The starting design is a 125-residue nanobody that sits against pig ribonuclease K3, using its three binding loops (CDRs) and one face of its framework.

Target sequence: IPKNLTRAQWFTIQHIQPSPLQCNKAMNSVNNYTWHCKPQNTFLHDSFQDVATACNLPNITCKNGQNNCHQSAKPVSLTQCSFTGGNYPNCRYKDAAQYKFFIVACDPPQKGDPPYPFVPVHLDKII

Starting nanobody: DVQLVESGGGLVQPGGSLRLSCAASGFTSSNSLLGWFRQAPGKEREFIGAIEWSSGRTYYAISERGRFTISRDNSKNTLYLQMNSLRPEDTAVYYCAARGVRYGSSGTPTLIEYWGQGTLVTVSS

Numbering runs sequentially along each chain, not by an antibody scheme, and residues belong to the nanobody unless marked as the target's. Leu33, Phe37, Phe47, Ala50, Ala97 and Arg99 surround target Trp35. The framework also meets target Tyr88 and Asn90, while CDR3 lies across target Leu5, Gln9 and Tyr33. All structures and binding effects here come from computer models, not measurements. Each mutant is compared with the template, the best design so far.

## Mutant 1: positions 97, 101, 109 and 111

Q: In CDR3, we change alanine 97 to phenylalanine, valine 101 to tryptophan, proline 109 to tyrosine and leucine 111 to phenylalanine. Ala97 touches target Trp35, and the others cover target Leu5, Gln9, Asn32 and Tyr33. Is predicted binding worse?

A: Yes, far worse. No reliable binding arrangement emerges. Four larger aromatic side chains may overcrowd a surface that already fits closely.

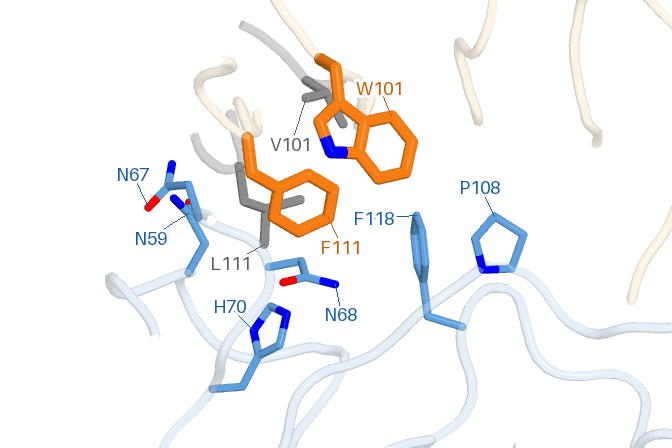
Leucine 111 to phenylalanine and valine 101 to tryptophan, with the binders superimposed, old side chains gray, new ones orange, and target Asn59, His70 and Phe118 blue. Throughout, dashed lines are the polar contacts of just the one model drawn; the description keeps to bonds found in a majority of the models.

## Mutant 2: positions 59, 97, 99 and 111

Q: We change tyrosine 59 to valine, alanine 97 to tryptophan, arginine 99 to phenylalanine and leucine 111 to tryptophan. Tyr59 (CDR2) and Arg99 (CDR3) hydrogen-bond to the target backbone at Thr34 and Tyr33, respectively, with Ala97 and Leu111 packed nearby. Should this count as a downgrade?

A: Yes, a predicted downgrade. The nanobody docks differently, with Phe99 and Trp111 against target Phe48 and Pro114. Added bulk and lost hydrogen bonds probably disfavor the original fit.

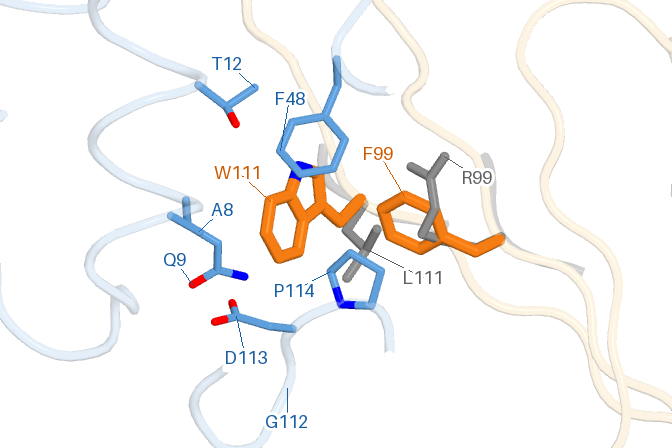
Leucine 111 to tryptophan and arginine 99 to phenylalanine, with the binders superimposed, near target Gln9, Phe48 and Pro114.

## Mutant 3: positions 34, 52, 110 and 113

Q: We change leucine 34 to methionine (CDR1), glutamate 52 to aspartate (CDR2), and threonine 110 to arginine and glutamate 113 to methionine (CDR3). Glu52 has no stable contact, and the others only graze the patch around target Trp35. How should this mutant rank?

A: Above the template in the prediction, so all four changes are kept. Only Met113 gains a firm contact, against target Trp35. Leu111 adds a backbone hydrogen bond to target Tyr33, while Val101 and Tyr103 lose contacts. Methionine plausibly suits the tryptophan ring, though this mutant alone cannot assign credit.

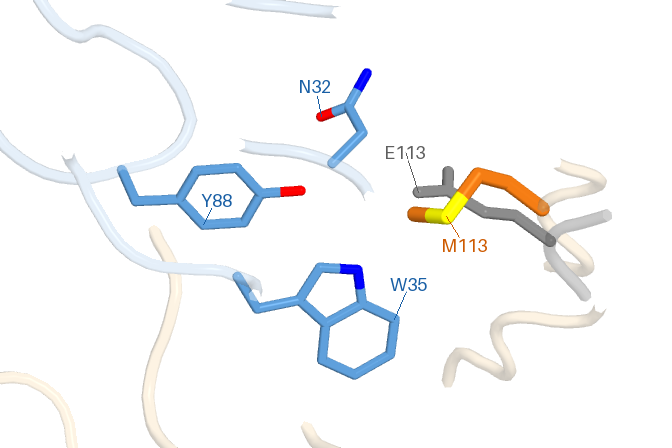
Glutamate 113 to methionine, near target Asn32, Trp35 and Tyr88.

## Mutant 4: position 113

Q: We return methionine 113 to glutamate, replacing the side chain that rests on target Trp35. Is this tolerated without loss of predicted affinity?

A: No, predicted affinity falls. Glu113 merely brushes target Asn32, and Arg99 shifts its hydrogen bond from target Tyr33 to target Asn32. This isolates a contribution from Met113, probably because a nonpolar chain covers the ring better than a water-loving carboxylate.

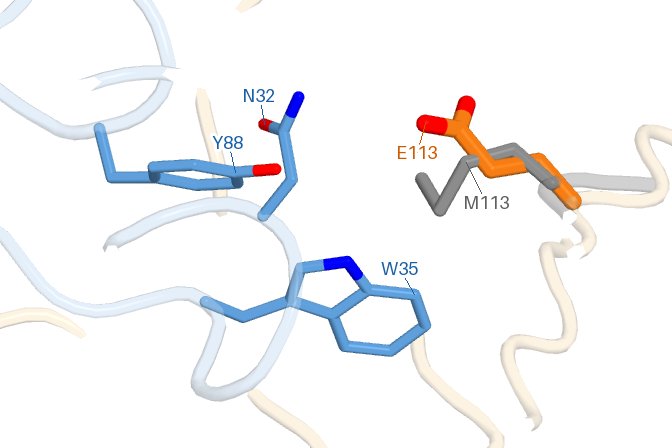
Methionine 113 to glutamate, near target Asn32, Trp35 and Tyr88.

## Mutant 5: positions 33, 54, 59 and 99

Q: Across the three CDRs, we change leucine 33 to valine, serine 54 to tyrosine, tyrosine 59 to glutamine and arginine 99 to valine. Ser54 hydrogen-bonds to target Lys3, and the others hold target Tyr33 through Trp35. Does modelled binding improve?

A: No, modelled binding declines sharply. The nanobody cannot be placed with confidence, so there are no contacts to single out a cause.

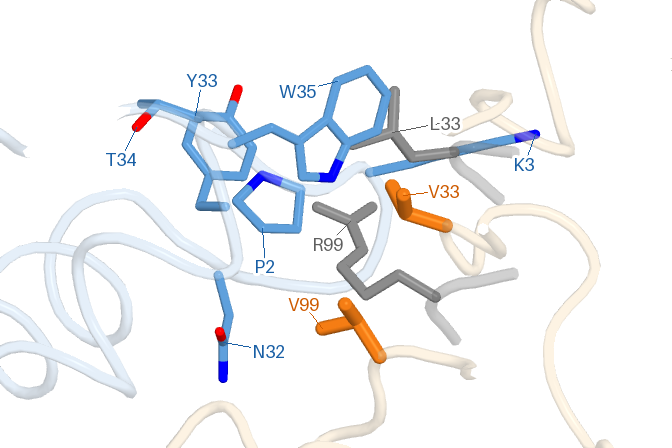
Arginine 99 to valine and leucine 33 to valine, near target Tyr33, Thr34 and Trp35.

## Mutant 6: position 113 again

Q: We change methionine 113 to valine, keeping this neighbor of target Trp35 nonpolar. What is the effect on computed affinity?

A: Computed affinity decreases. Val113 scarcely reaches the ring, and Glu44 and Arg45 lose contacts with target Asn90. The position seems to need length as well as nonpolar character.

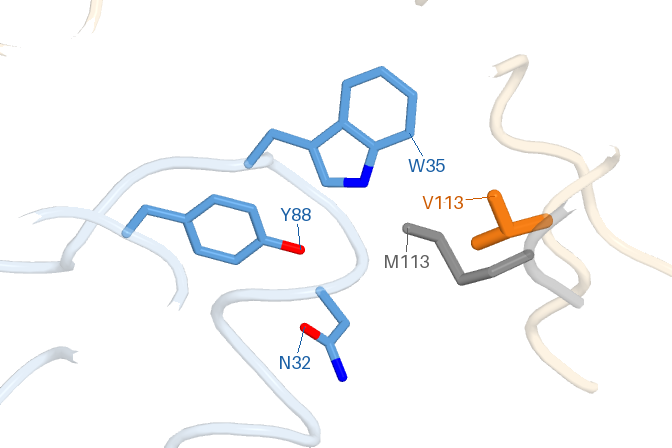
Methionine 113 to valine, near target Asn32, Trp35 and Tyr88.

## Mutant 7: positions 55 and 103

Q: We change serine 55 to aspartate in CDR2 and tyrosine 103 to isoleucine in CDR3. Ser55 has no lasting contact, while Tyr103 hydrogen-bonds to the backbone of target Asn4. Is predicted binding worse?

A: No, it is predicted to be better, and both changes join the template. Asp55 forms a salt bridge with target Lys3, while Ile103 only skims the surface. Gly107 gains a backbone hydrogen bond to target Gln9 as Leu111 loses its bond. The charge pairing is a plausible reason, but neither change is tested alone.

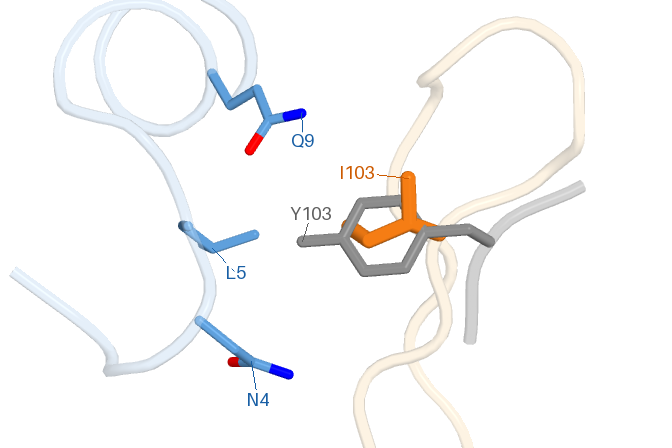
Tyrosine 103 to isoleucine, near target Asn4, Leu5 and Gln9.

## Mutant 8: positions 32 and 103

Q: We change serine 32 to tyrosine in CDR1 and isoleucine 103 to arginine. Ser32 has no regular partner, and Ile103 grazes target Asn4, Leu5 and Gln9. Is this a downgrade?

A: No, the prediction is essentially a lateral move, and the template stays. Tyr32 finds no partner either. Arg103 hydrogen-bonds to target Asn4 and Gln9, but Gly107 loses its bond and Arg57 nears the like-charged target Lys3. Gains and costs may cancel.

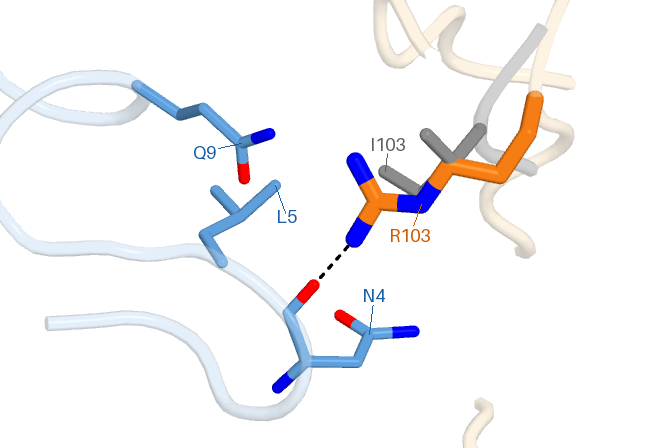
Isoleucine 103 to arginine, near target Asn4, Leu5 and Gln9.

## Mutant 9: position 99

Q: We change arginine 99 to lysine. Arg99 lies against target Tyr33 and Trp35 and hydrogen-bonds to the former's backbone. Where does this mutant rank?

A: Level with the template in predicted binding, so Arg99 stays. Lys99 makes the same contacts, presumably because it too offers a long stalk tipped with a hydrogen-bond donor.

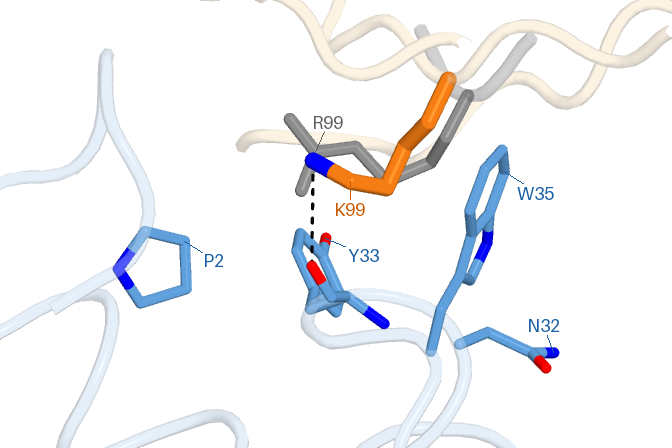
Arginine 99 to lysine, near target Asn32, Tyr33 and Trp35.

## Mutant 10: position 99 again

Q: We change arginine 99 to serine, putting a short, neutral residue beside target Tyr33 and Trp35. Is that tolerated?

A: Yes, with predicted affinity about unchanged, and the template stays. Ser99 touches target Trp35 but loses target Tyr33, whose backbone hydrogen bond with Leu111 returns. Arginine's charge and reach appear dispensable, perhaps because neighbors compensate.

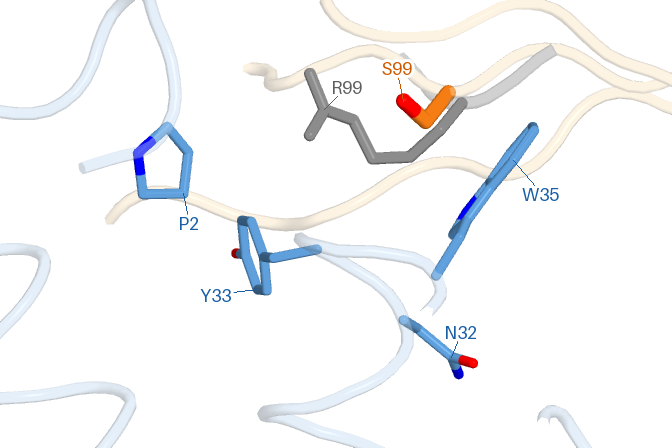
Arginine 99 to serine, near target Asn32, Tyr33 and Trp35.

## Mutant 11: position 101

Q: We change valine 101 to isoleucine, where CDR3 rests on target Tyr33. Does modelled binding improve?

A: Yes, modelled binding improves slightly, and Ile101 is kept. It touches both Leu5 and Tyr33 of the target, so the extra carbon probably helps span these nonpolar surfaces.

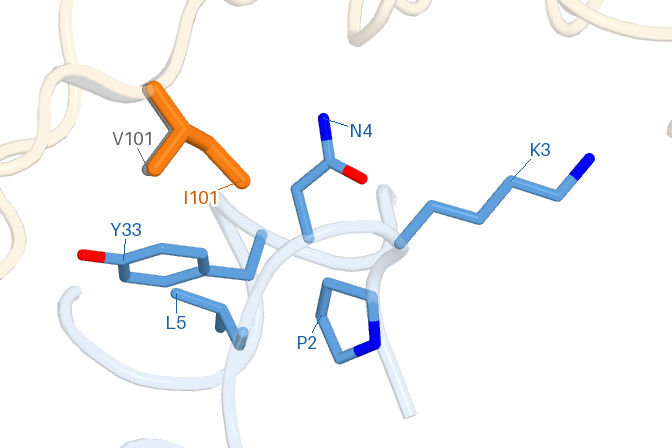
Valine 101 to isoleucine, near target Leu5 and Tyr33.

## Mutant 12: positions 55 and 99

Q: We change aspartate 55 to glutamate and arginine 99 to methionine. Asp55 pairs with target Lys3, and Arg99 holds target Tyr33 and Trp35. What happens to computed affinity?

A: It is computed to decrease. Glu55 keeps the salt bridge, but Asp52, which by now also pairs with target Lys3, loses its own. Met99 keeps the packing without the hydrogen bond. Since serine also forgoes that bond at no apparent cost, the disturbed charge pairing may matter more.

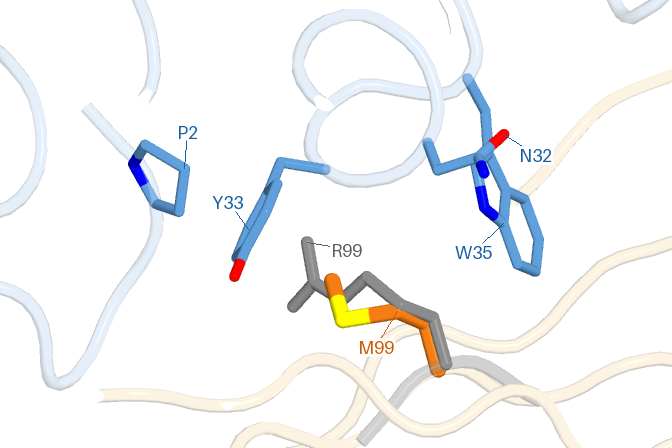
Arginine 99 to methionine, near target Asn32, Tyr33 and Trp35.

## Mutant 13: positions 33 and 99

Q: We change leucine 33 to aspartate in CDR1 and arginine 99 to lysine. Both old residues flank target Trp35, and Arg99 also holds target Tyr33. Is predicted binding worse?

A: No, it is predicted to be better, and both changes are kept. Asp33 hardly touches target Trp35, while Lys99 retains that contact and the hydrogen bond. Glu44 gains a hydrogen bond to target Asn90 and Ile62 meets target His36, though Asp55 loses its salt bridge. Lysine alone is neutral in an earlier template, which points to Asp33 or the pair, but their own contacts do not explain the gain.

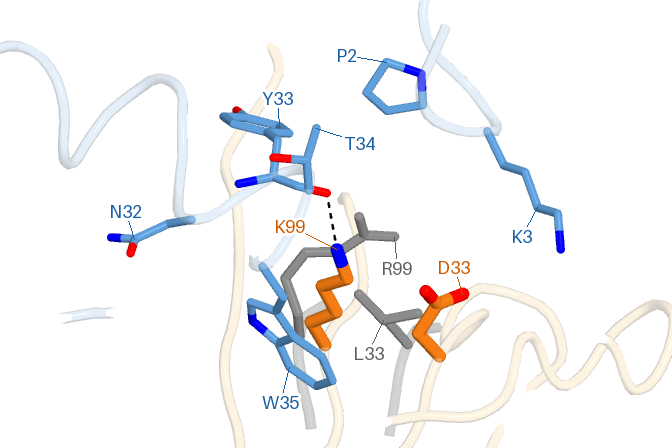
Arginine 99 to lysine and leucine 33 to aspartate, near target Lys3, Tyr33 and Trp35.

## Mutant 14: positions 33 and 109

Q: We change aspartate 33 to methionine and proline 109 to valine. Asp33 grazes target Trp35, and Pro109 sits on target Leu5 and Gln9. Should we call this a downgrade?

A: Yes, a predicted downgrade, despite added packing. Met33 reaches target Trp35 and Val109 adds target Ile13 and Tyr33, but the contacts just gained by Glu44 and Ile62 disappear. Losing proline's rigid ring may also loosen CDR3.

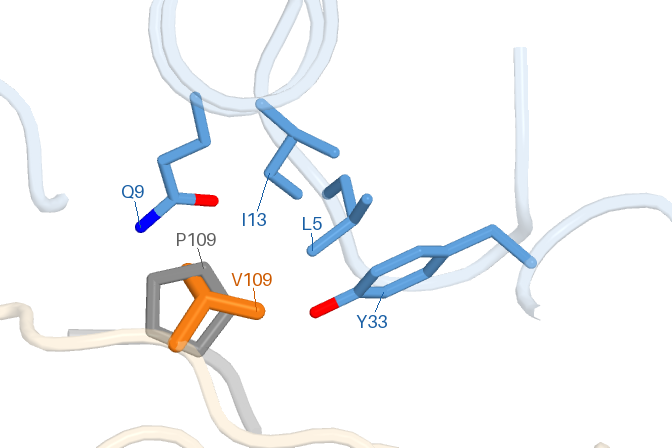
Proline 109 to valine, near target Leu5, Gln9, Ile13 and Tyr33.

## Mutant 15: positions 33, 52, 99 and 101

Q: We change aspartate 33 to glutamate, aspartate 52 to glutamate, lysine 99 to tryptophan and isoleucine 101 to valine. Asp52 pairs with target Lys3, and the others border target Leu5, Tyr33 and Trp35. How does this rank?

A: Below the template in predicted binding. Glu52 keeps the salt bridge, Glu33 and Trp99 press against target Trp35, and Trp99 hydrogen-bonds to target Asn32 and Tyr88. However, Val101 makes little contact, Phe37 leaves target Trp35, and Phe47 loses its backbone bond to target Tyr88. The added bulk may displace the framework.

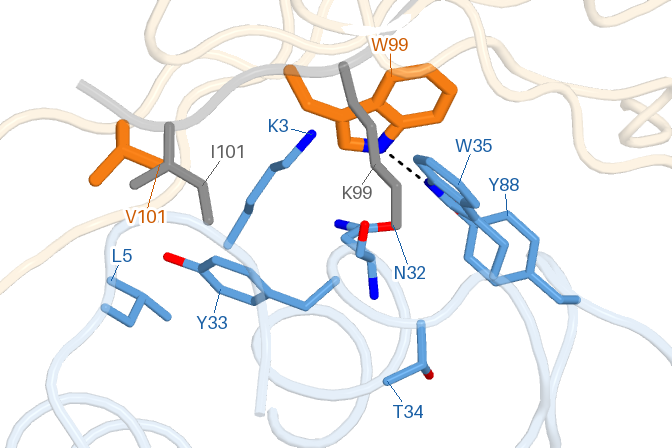
Lysine 99 to tryptophan and isoleucine 101 to valine, near target Leu5, Tyr33, Trp35 and Tyr88.

## What this target wants

Mutant 13 is the best design overall, predicted to bind far better than the start. It carries Asp33, Met34, Asp52, Asp55, Lys99, Ile101, Ile103, Arg110 and Met113, and its interface is modelled with confidence.

Final sequence: DVQLVESGGGLVQPGGSLRLSCAASGFTSSNSDMGWFRQAPGKEREFIGAIDWSDGRTYYAISERGRFTISRDNSKNTLYLQMNSLRPEDTAVYYCAAKGIRIGSSGTPRLIMYWGQGTLVTVSS

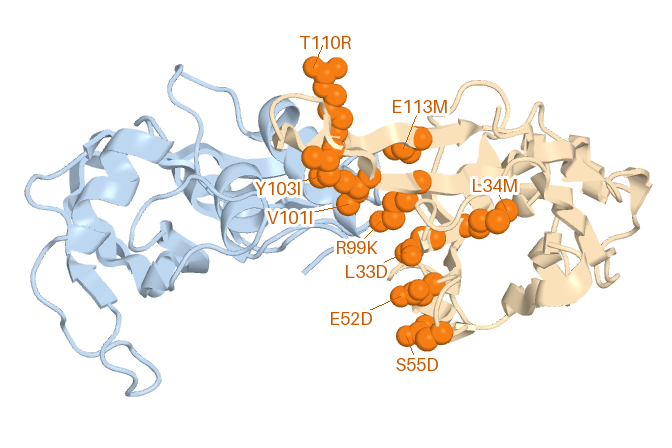
The final complex, with the target pale blue, the nanobody pale orange and side chains that differ from the start as orange spheres.

The predictions favor a largely nonpolar cradle for target Trp35: aromatic Phe37 and Phe47, small Ala50 and Ala97, and a long, flexible methionine at 113. Beside it, Glu44, Arg45 and Phe47 hydrogen-bond to the target loop holding Tyr88 and Asn90. Medium-sized nonpolar residues at 101, 109 and 111 cover the patch around target Leu5 and Tyr33, and an acidic CDR2 complements target Lys3. Position 99 accepts arginine, lysine or serine, and the best design pairs lysine there with Asp33.

The predictions argue against glutamate or valine at 113, against loading CDR3 with several large aromatics at once, and against extra local packing that comes at the expense of framework contacts.